Shaping a minibinder against a HEAT repeat protein

A tryptophan stands out on the helical surface we are aiming at, offering a broad aromatic ring among small, polar and charged neighbours. The target is a HEAT repeat domain-containing protein from Planctomycetia, possibly just one domain of it, and the binder is a helical miniprotein of 86 residues.

Target sequence: MDAMDENSLAKWVKYLSRGKGYASASCDFAELIWSDAVTQQQQIELLKTADANVRRAVAWAVSDLSRDNDAMRYLVNECFNDSDAGVRRNVWFAIRDTQCLSYDQKQQLVEKLGEEQDKVVLKLVHDVSSARQL

Starting binder: SLKEIWEKYLEKLKELKEKFKNDPKASKILEAAVKSFEEVEKIIDFFDKEDVLFYVMQIRGIAHRSGNVPELKKLLKEILKEIEKE

Predicted structure:
Amino acid sequence: MDAMDENSLAKWVKYLSRGKGYASASCDFAELIWSDAVTQQQQIELLKTADANVRRAVAWAVSDLSRDNDAMRYLVNECFNDSDAGVRRNVWFAIRDTQCLSYDQKQQLVEKLGEEQDKVVLKLVHDVSSARQL
Amino acid sequence: SLKEIWEKYLEKLKELKEKFKNDPKASKILEAAVKSFEEVEKIIDFFDKEDVLFYVMQIRGIAHRSGNVPELKKLLKEILKEIEKE
């Protein structure tokens, strides 16, 4: 499997940044993330530096894959304060559903939650906090 | 309205689930999708467009990871397009 070159990635970043057809575009981009065409290092770099539309697309693909890898660990540890509610939603979706974090680790993340006003984030946090320990 | 769109596609999803009831792999995927749609239906009155789009994308991702049901992927792309128009 071939990693995506920087020119191809830049075209995708520009396309996602525009927002037109965003839901369909981000689904197609996620398949590139899931197939490792967009590498772990590229995913983390986009989460650090890209605009909100691109960060949200990466966050969704990483959280949805829910694999214990570098991008996933970066997302849950470094992105829950992101200015974009969509990124924060995907952080908490990942925290809720991941098997890479223990029950206690998930509860510790709930206790770190500051003031949050996004309805979907609050619902996901509630799902985590009310989960039964197995 | 978003609620009317959601209810329309939940019904289509239930029809698809019935169509594949004798296919264990497809049925498992479709059952999970129906359950997710039903959970969102309970609270959809409090959601705006971006909220609803978030959940459709999550359900599409689950369908993708769980196996290939082309009819489900088509249905989820259709609802995404309809919600984006609102």

That tryptophan is target W60. The site also includes target W34 and F93, the acids D28, E31 and D64, the bases R89 and K119, and the small residues A23 and S24. Every structure and outcome here is computed, and none is measured. Each round makes replacements in the incumbent, the best design so far, and numbered positions always refer to the binder.

Consider E to L at position 50, M to L at 57 and R to Y at 60. Predicted affinity rises greatly, and this variant becomes the incumbent. On helix 3, binder R60 formed a salt bridge with target E31 and lay against C27. Tyrosine keeps a hydrogen bond to E31 and lays its ring against target C27, W34 and W60, while binder K73 now supplies a salt bridge to E31. Binder L57 rests on target W60, as methionine did, and L50 trades a backbone hydrogen bond to target R89 for contact with R56. Aromatic packing is a plausible source of the gain, but the replacements share the credit.

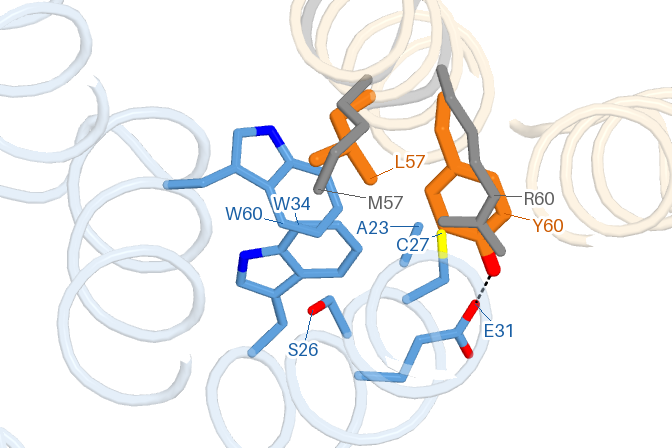
R to Y at 60 and M to L at 57 near target C27, E31, W34 and W60, with old side chains gray, new ones orange and target residues blue. The close-ups each come from a single predicted structure, whose polar contacts are dashed; a bond that most other predictions lack is treated as absent in the text.

The next variant has L to K at position 53 and G to A at 61. Of the two designs, the incumbent is the better predicted binder. Leucine lay against target A23, which lysine only grazes, and alanine gains no real hold on the target's tryptophans. The lost nonpolar contact may contribute.

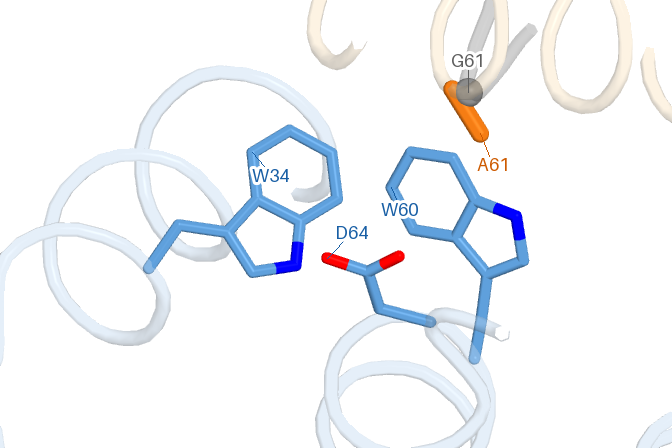
G to A at 61, with target W34, W60 and D64.

The binder bearing D to E at position 51 and K to T at 73 underperforms the incumbent in the model. The longer acid moves its salt bridge from target R89 to K119 and touches V120. Threonine, on helix 4, is short and uncharged and gives up the bridge to target E31, which is the likelier cost.

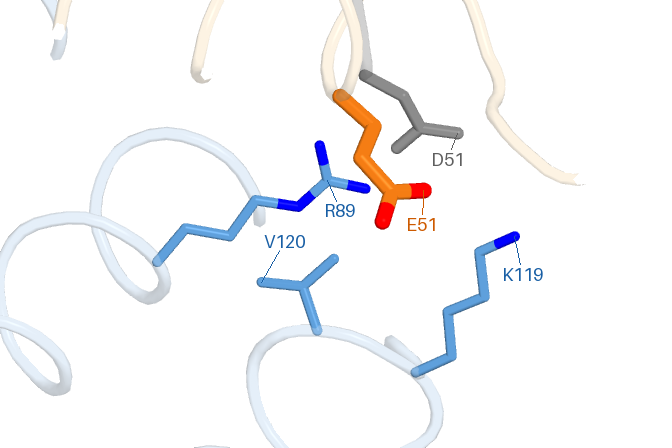
D to E at 51, with target R89, K119 and V120.

With L to D at position 50, D to E at 51 and G to K at 61, affinity is expected to decrease. Lysine reaches both target tryptophans and hydrogen bonds to S63 and the W60 backbone. However, aspartate loses leucine's contact with target R56, and binder E51, though paired with target K119, sits near the like charge of D118. New contacts alone do not ensure a better design.

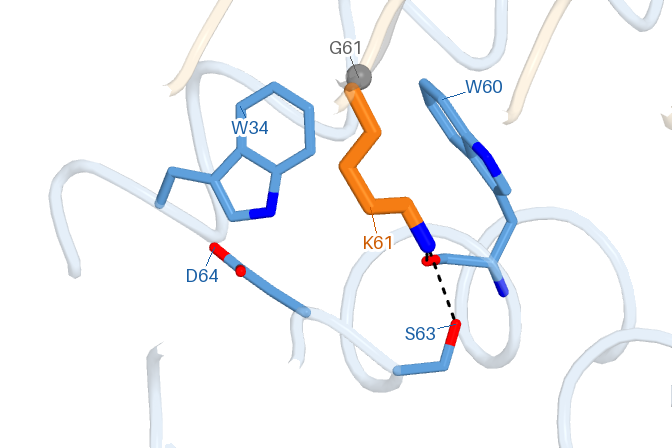
G to K at 61, with target W34, W60, S63 and D64.

If we introduce L to F at position 57 and R to Q at 65, we see looser predicted binding. Phenylalanine spreads from target W60 onto A23, S26 and C27, while binder L53 loses its contact with A23. Glutamine keeps the hydrogen bond to the backbone of target D64 but cannot keep arginine's salt bridge. Crowding or the lost charge could be responsible.

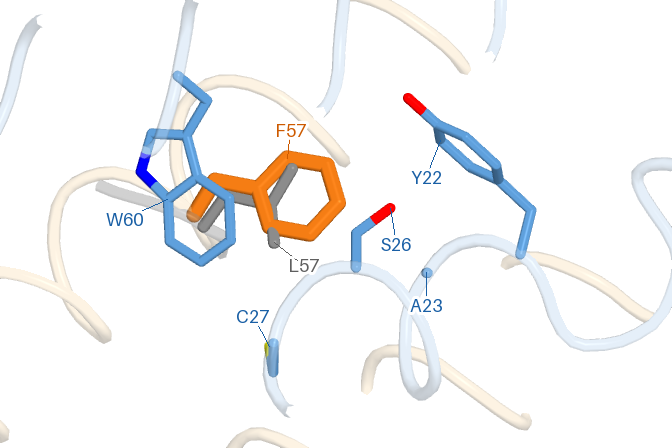
L to F at 57, with target A23, S26, C27 and W60.

For L to V at position 57 and L to Q at 80, the direction of predicted binding is steeply downward. The model cannot place this variant with confidence, so its contacts are unknown. In the incumbent, binder L57 covers target W60, and L80 on helix 4 covers target A23 and S24. Shortening one and making the other polar plausibly weakens both patches.

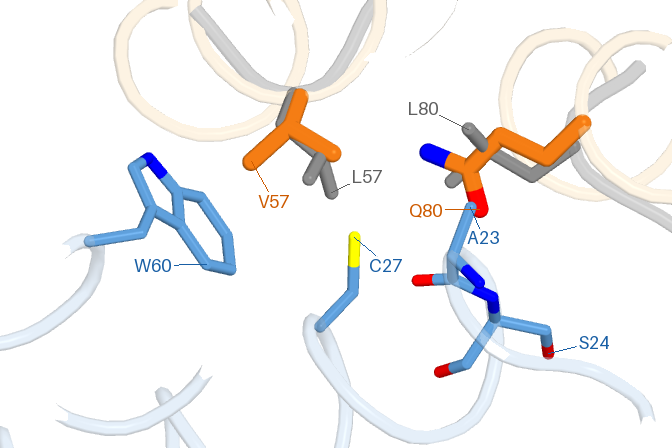
L to V at 57 and L to Q at 80, with target A23, S24, C27 and W60.

Consider D to W at position 51, R to Y at 65 and E to M at 84. Modelled affinity is lowered. Tryptophan leans on target V120, leaving R89 to pair with binder D48. Tyrosine touches target W34 and hydrogen bonds to D64, but the salt bridge there is gone. Methionine stays beside target K20 and A23 yet loses glutamate's hydrogen bonds to the backbone of G21, Y22 and A23. The added nonpolar surface apparently fails to repay these polar losses.

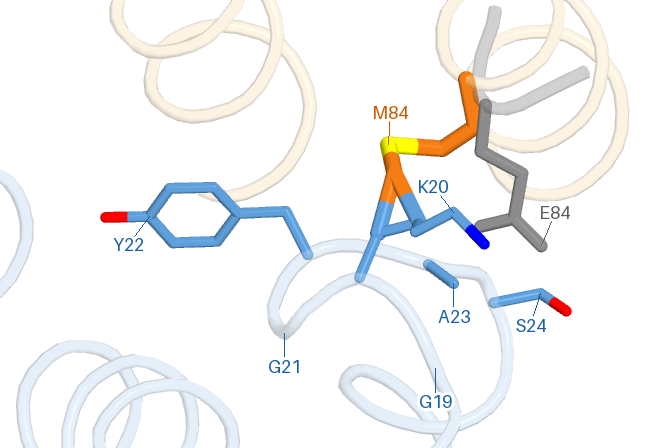
E to M at 84, with target K20, G21, Y22 and A23.

Between the incumbent and a variant with K to R at position 73 and E to D at 84, the prediction favors the incumbent by a wide margin. Arginine still pairs with target E31. The shorter aspartate still bonds to the backbone of target Y22 and A23 but no longer to G21. Reach may matter here, although so small a change in contacts hardly explains so large a drop.

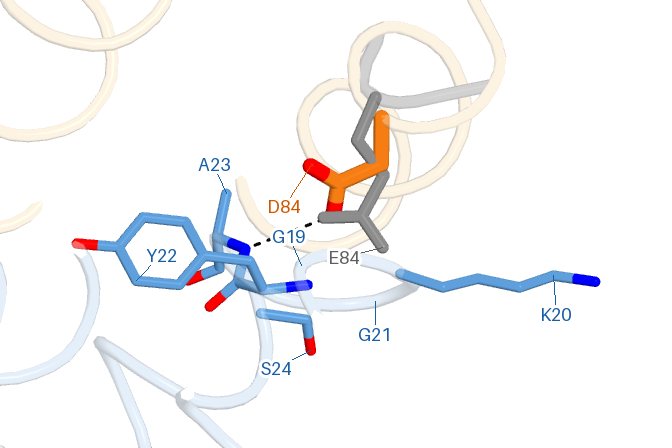
E to D at 84, with target G21, Y22 and A23.

The binder bearing D to E at position 51 and L to E at 53 is predicted to outperform the incumbent, and takes its place. Binder E51 settles against target V120, and D48, in the preceding loop, takes over the salt bridge to R89. Binder E53 only brushes target A23, while Y60 gains packing against target E31. The benefit may lie in this rearrangement. E51 also appeared in two losing variants, so its companions evidently matter, and a leucine on target A23 is not essential.

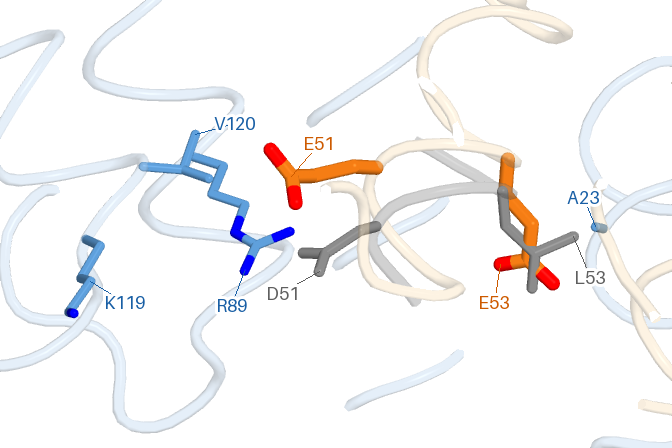
D to E at 51 and L to E at 53, with target A23, R89, K119 and V120.

With E to D at position 53, K to R at 77 and K to I at 81, affinity is expected to fall sharply. Arginine keeps lysine's contacts with target C27 and D28 and adds a bridge to E31. But aspartate has no steady contact, and isoleucine lets go of target S24, as does binder L80. The bridge from binder D48 to target R89 also disappears. These scattered losses may outweigh the new charge pair.

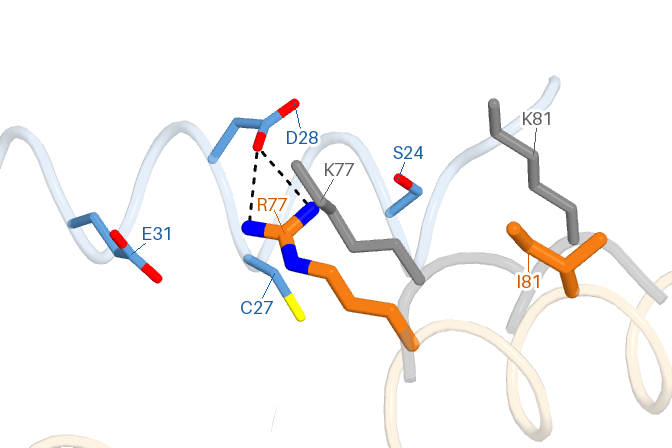
K to R at 77 and K to I at 81, with target S24, C27, D28 and E31.

If we introduce E to W at position 53 and K to H at 77, modelled binding is much looser. Tryptophan gains contact with target Y22 and A23. Histidine hydrogen bonds to target S24 but loses both C27 and the salt bridge to D28. Being shorter and mostly neutral, it is probably a poor substitute for lysine beside this acid.

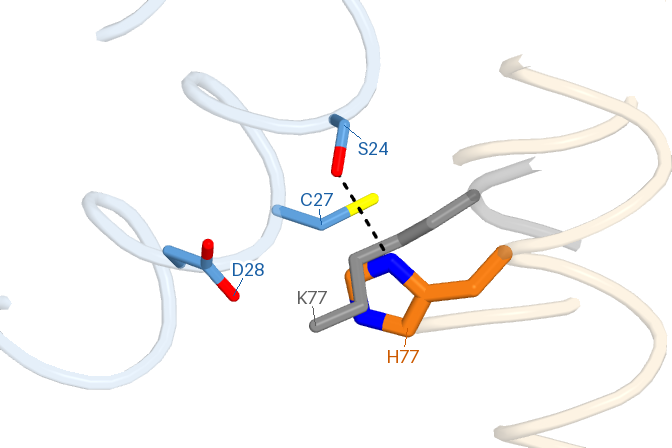
K to H at 77, with target S24, C27 and D28.

For I to G at position 62 and K to D at 74, predicted binding moves upward, and the variant becomes the incumbent. Neither position has a steady target contact before or after, so the contacts do not explain the gain. An effect on the binder's helix packing or overall charge is possible.

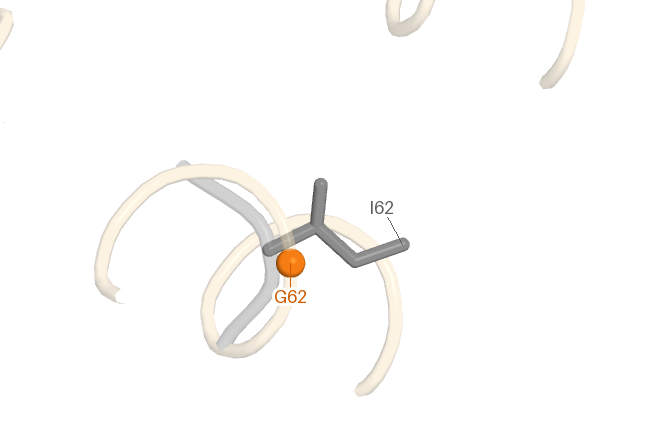
I to G at 62, with no target residue close enough to draw.

Consider E to F at position 53, Y to L at 60 and L to M at 80. Predicted affinity is greatly lowered. Phenylalanine shifts from target A23 to Y22, and methionine keeps A23 but loses S24. Leucine at 60 holds none of tyrosine's contacts with target C27, E31 and W34. Losing both ring and hydroxyl is the most obvious suspect, though it is not tested alone.

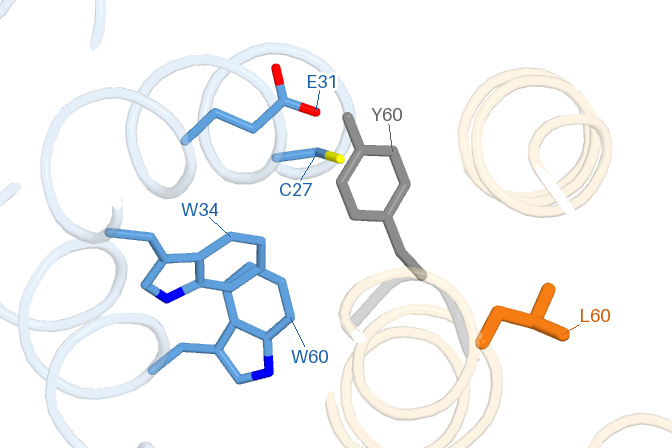
Y to L at 60, with target C27, E31, W34 and W60.

Set against a variant with F to Q at position 46 and L to Y at 57, the incumbent is the better computed binder. On helix 2, position 46 goes from grazing target K119 to a backbone hydrogen bond with it. Tyrosine keeps target W60, touches C27 and hydrogen bonds to S26. The contacts show no clear loss, but this is another losing variant with a ring at 57, which suggests limited room.

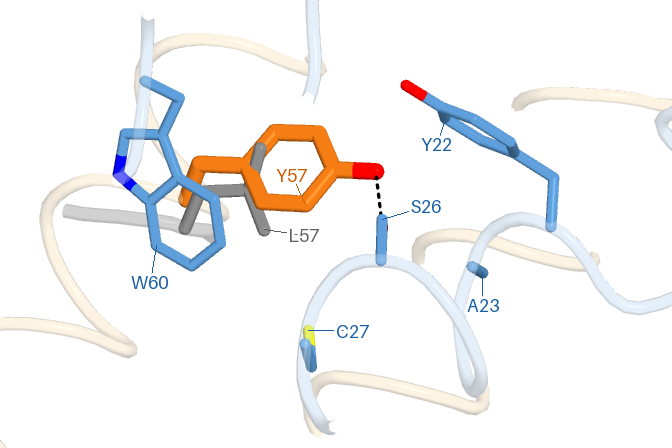
L to Y at 57, with target S26, C27 and W60.

The binder bearing K to S at position 73 and L to H at 80 falls far short of the incumbent in the prediction. Serine loses the salt bridge to target E31, as threonine did. Histidine keeps target A23 but loses S24, which binder K81 also releases. Helix 4 seems to loosen at two points.

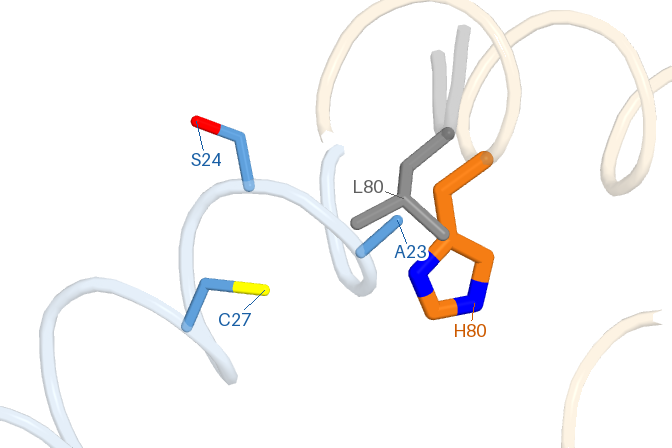
L to H at 80, with target A23, S24 and C27.

With L to M at position 57 and K to N at 77, a large decrease in affinity is expected. Methionine keeps target W60 and adds A23 and C27. Asparagine, like histidine, exchanges target C27 and the D28 salt bridge for a hydrogen bond to S24, again pointing to the value of a long, positive side chain.

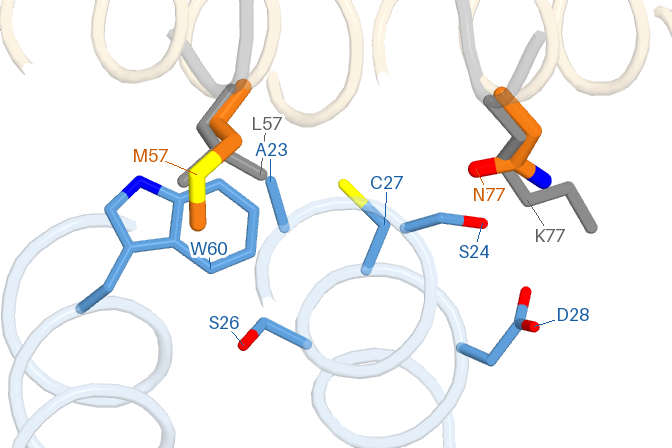
L to M at 57 and K to N at 77, with target S24, C27, D28 and W60.

If we introduce E to D at position 51 and Y to R at 60, we see much looser predicted binding. Both restore starting residues, removing the glutamate on target V120 and the ring on C27, E31 and W34. No reliable bound structure emerges, so any explanation is tentative, but the result fits an important role for tyrosine.

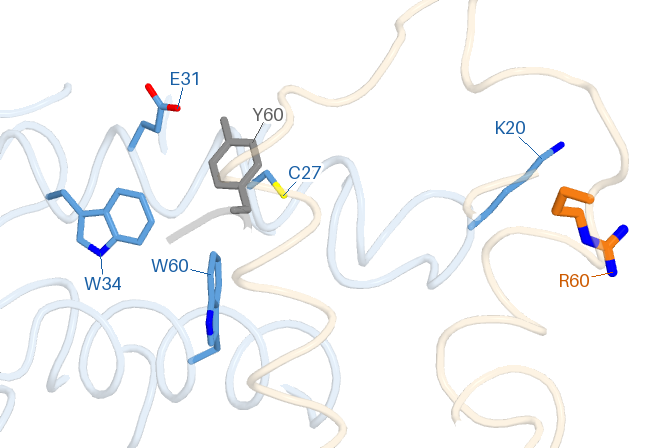
Y to R at 60, with the variant laid onto the earlier design's pose beside target C27, E31, W34 and W60.

For D to N at position 48 and L to I at 80, predicted binding heads sharply downward. Neutral asparagine loses the salt bridge to target R89. Isoleucine, branched nearer the backbone than leucine, keeps target A23 but misses S24, and binder E84 slips from target K20 and G21. Both charge and shape may count.

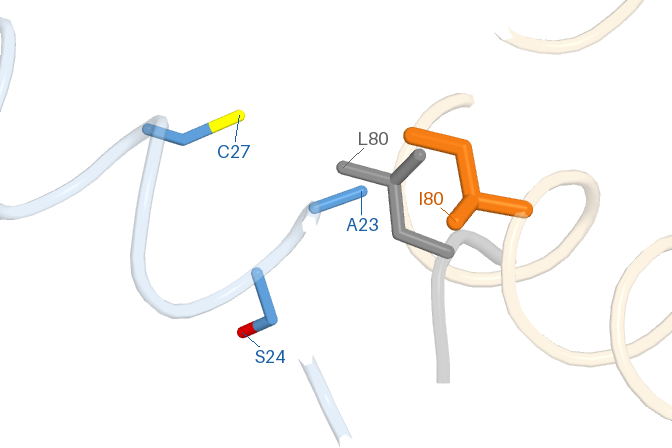
L to I at 80, with target A23, S24 and C27.

Consider D to L at position 48 and L to F at 50. Computed affinity is lowered. Phenylalanine lies against target R89 and V120, where its predecessor only skimmed R89, but the new leucine at 48 has no steady contact. Nonpolar packing apparently does not make up for the lost salt bridge to R89.

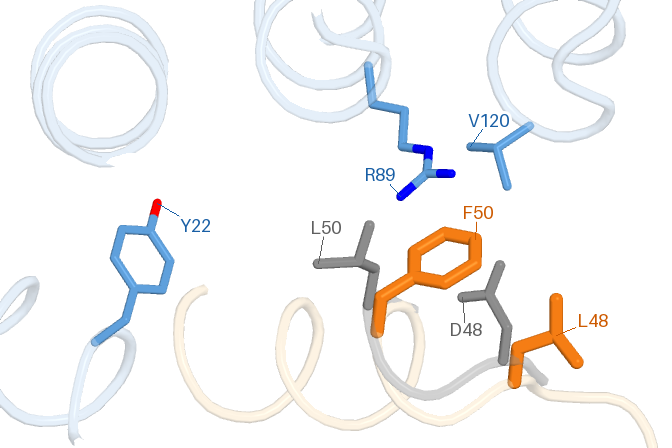
L to F at 50 and D to L at 48, with target Y22, R89 and V120.

The best design overall is the incumbent from round twelve, which carries L50, L57 and Y60 from round one, E51 and E53 from round nine, and G62 and D74. Its interface is modelled confidently, and it is predicted to bind far better than the start.

Final binder: SLKEIWEKYLEKLKELKEKFKNDPKASKILEAAVKSFEEVEKIIDFFDKLEVEFYVLQIYGGAHRSGNVPELKDLLKEILKEIEKE

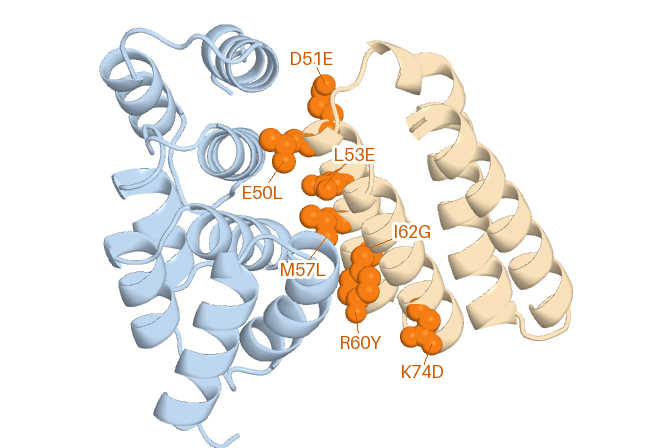
The final complex, with the target pale blue, the binder pale orange and side chains that differ from the start as orange spheres.

For this target, the predictions favor a tyrosine at binder position 60, lying against target C27 and W34 and hydrogen bonding to E31, with a leucine at 57 on target W60. Binder F54 on target N90 and F93, and H64 on target E31 and W34, extend this core, though neither was varied. Helix 4 does best with leucine at 80 over target A23 and S24, lysine at 81 beside S24, and glutamate at 84 reaching the backbone of target G21.

Around the core, the predictions favor complementary charges: binder K73 for target E31, K77 for D28, R65 for D64, and D48 for R89. Glutamates at 51 and 53 work as a pair. The things to avoid are removing those salt bridges, putting large rings at 53 or 57, and assuming that a similar side chain or an extra contact will help. Because every round changes several residues together, these preferences for single positions remain inferences.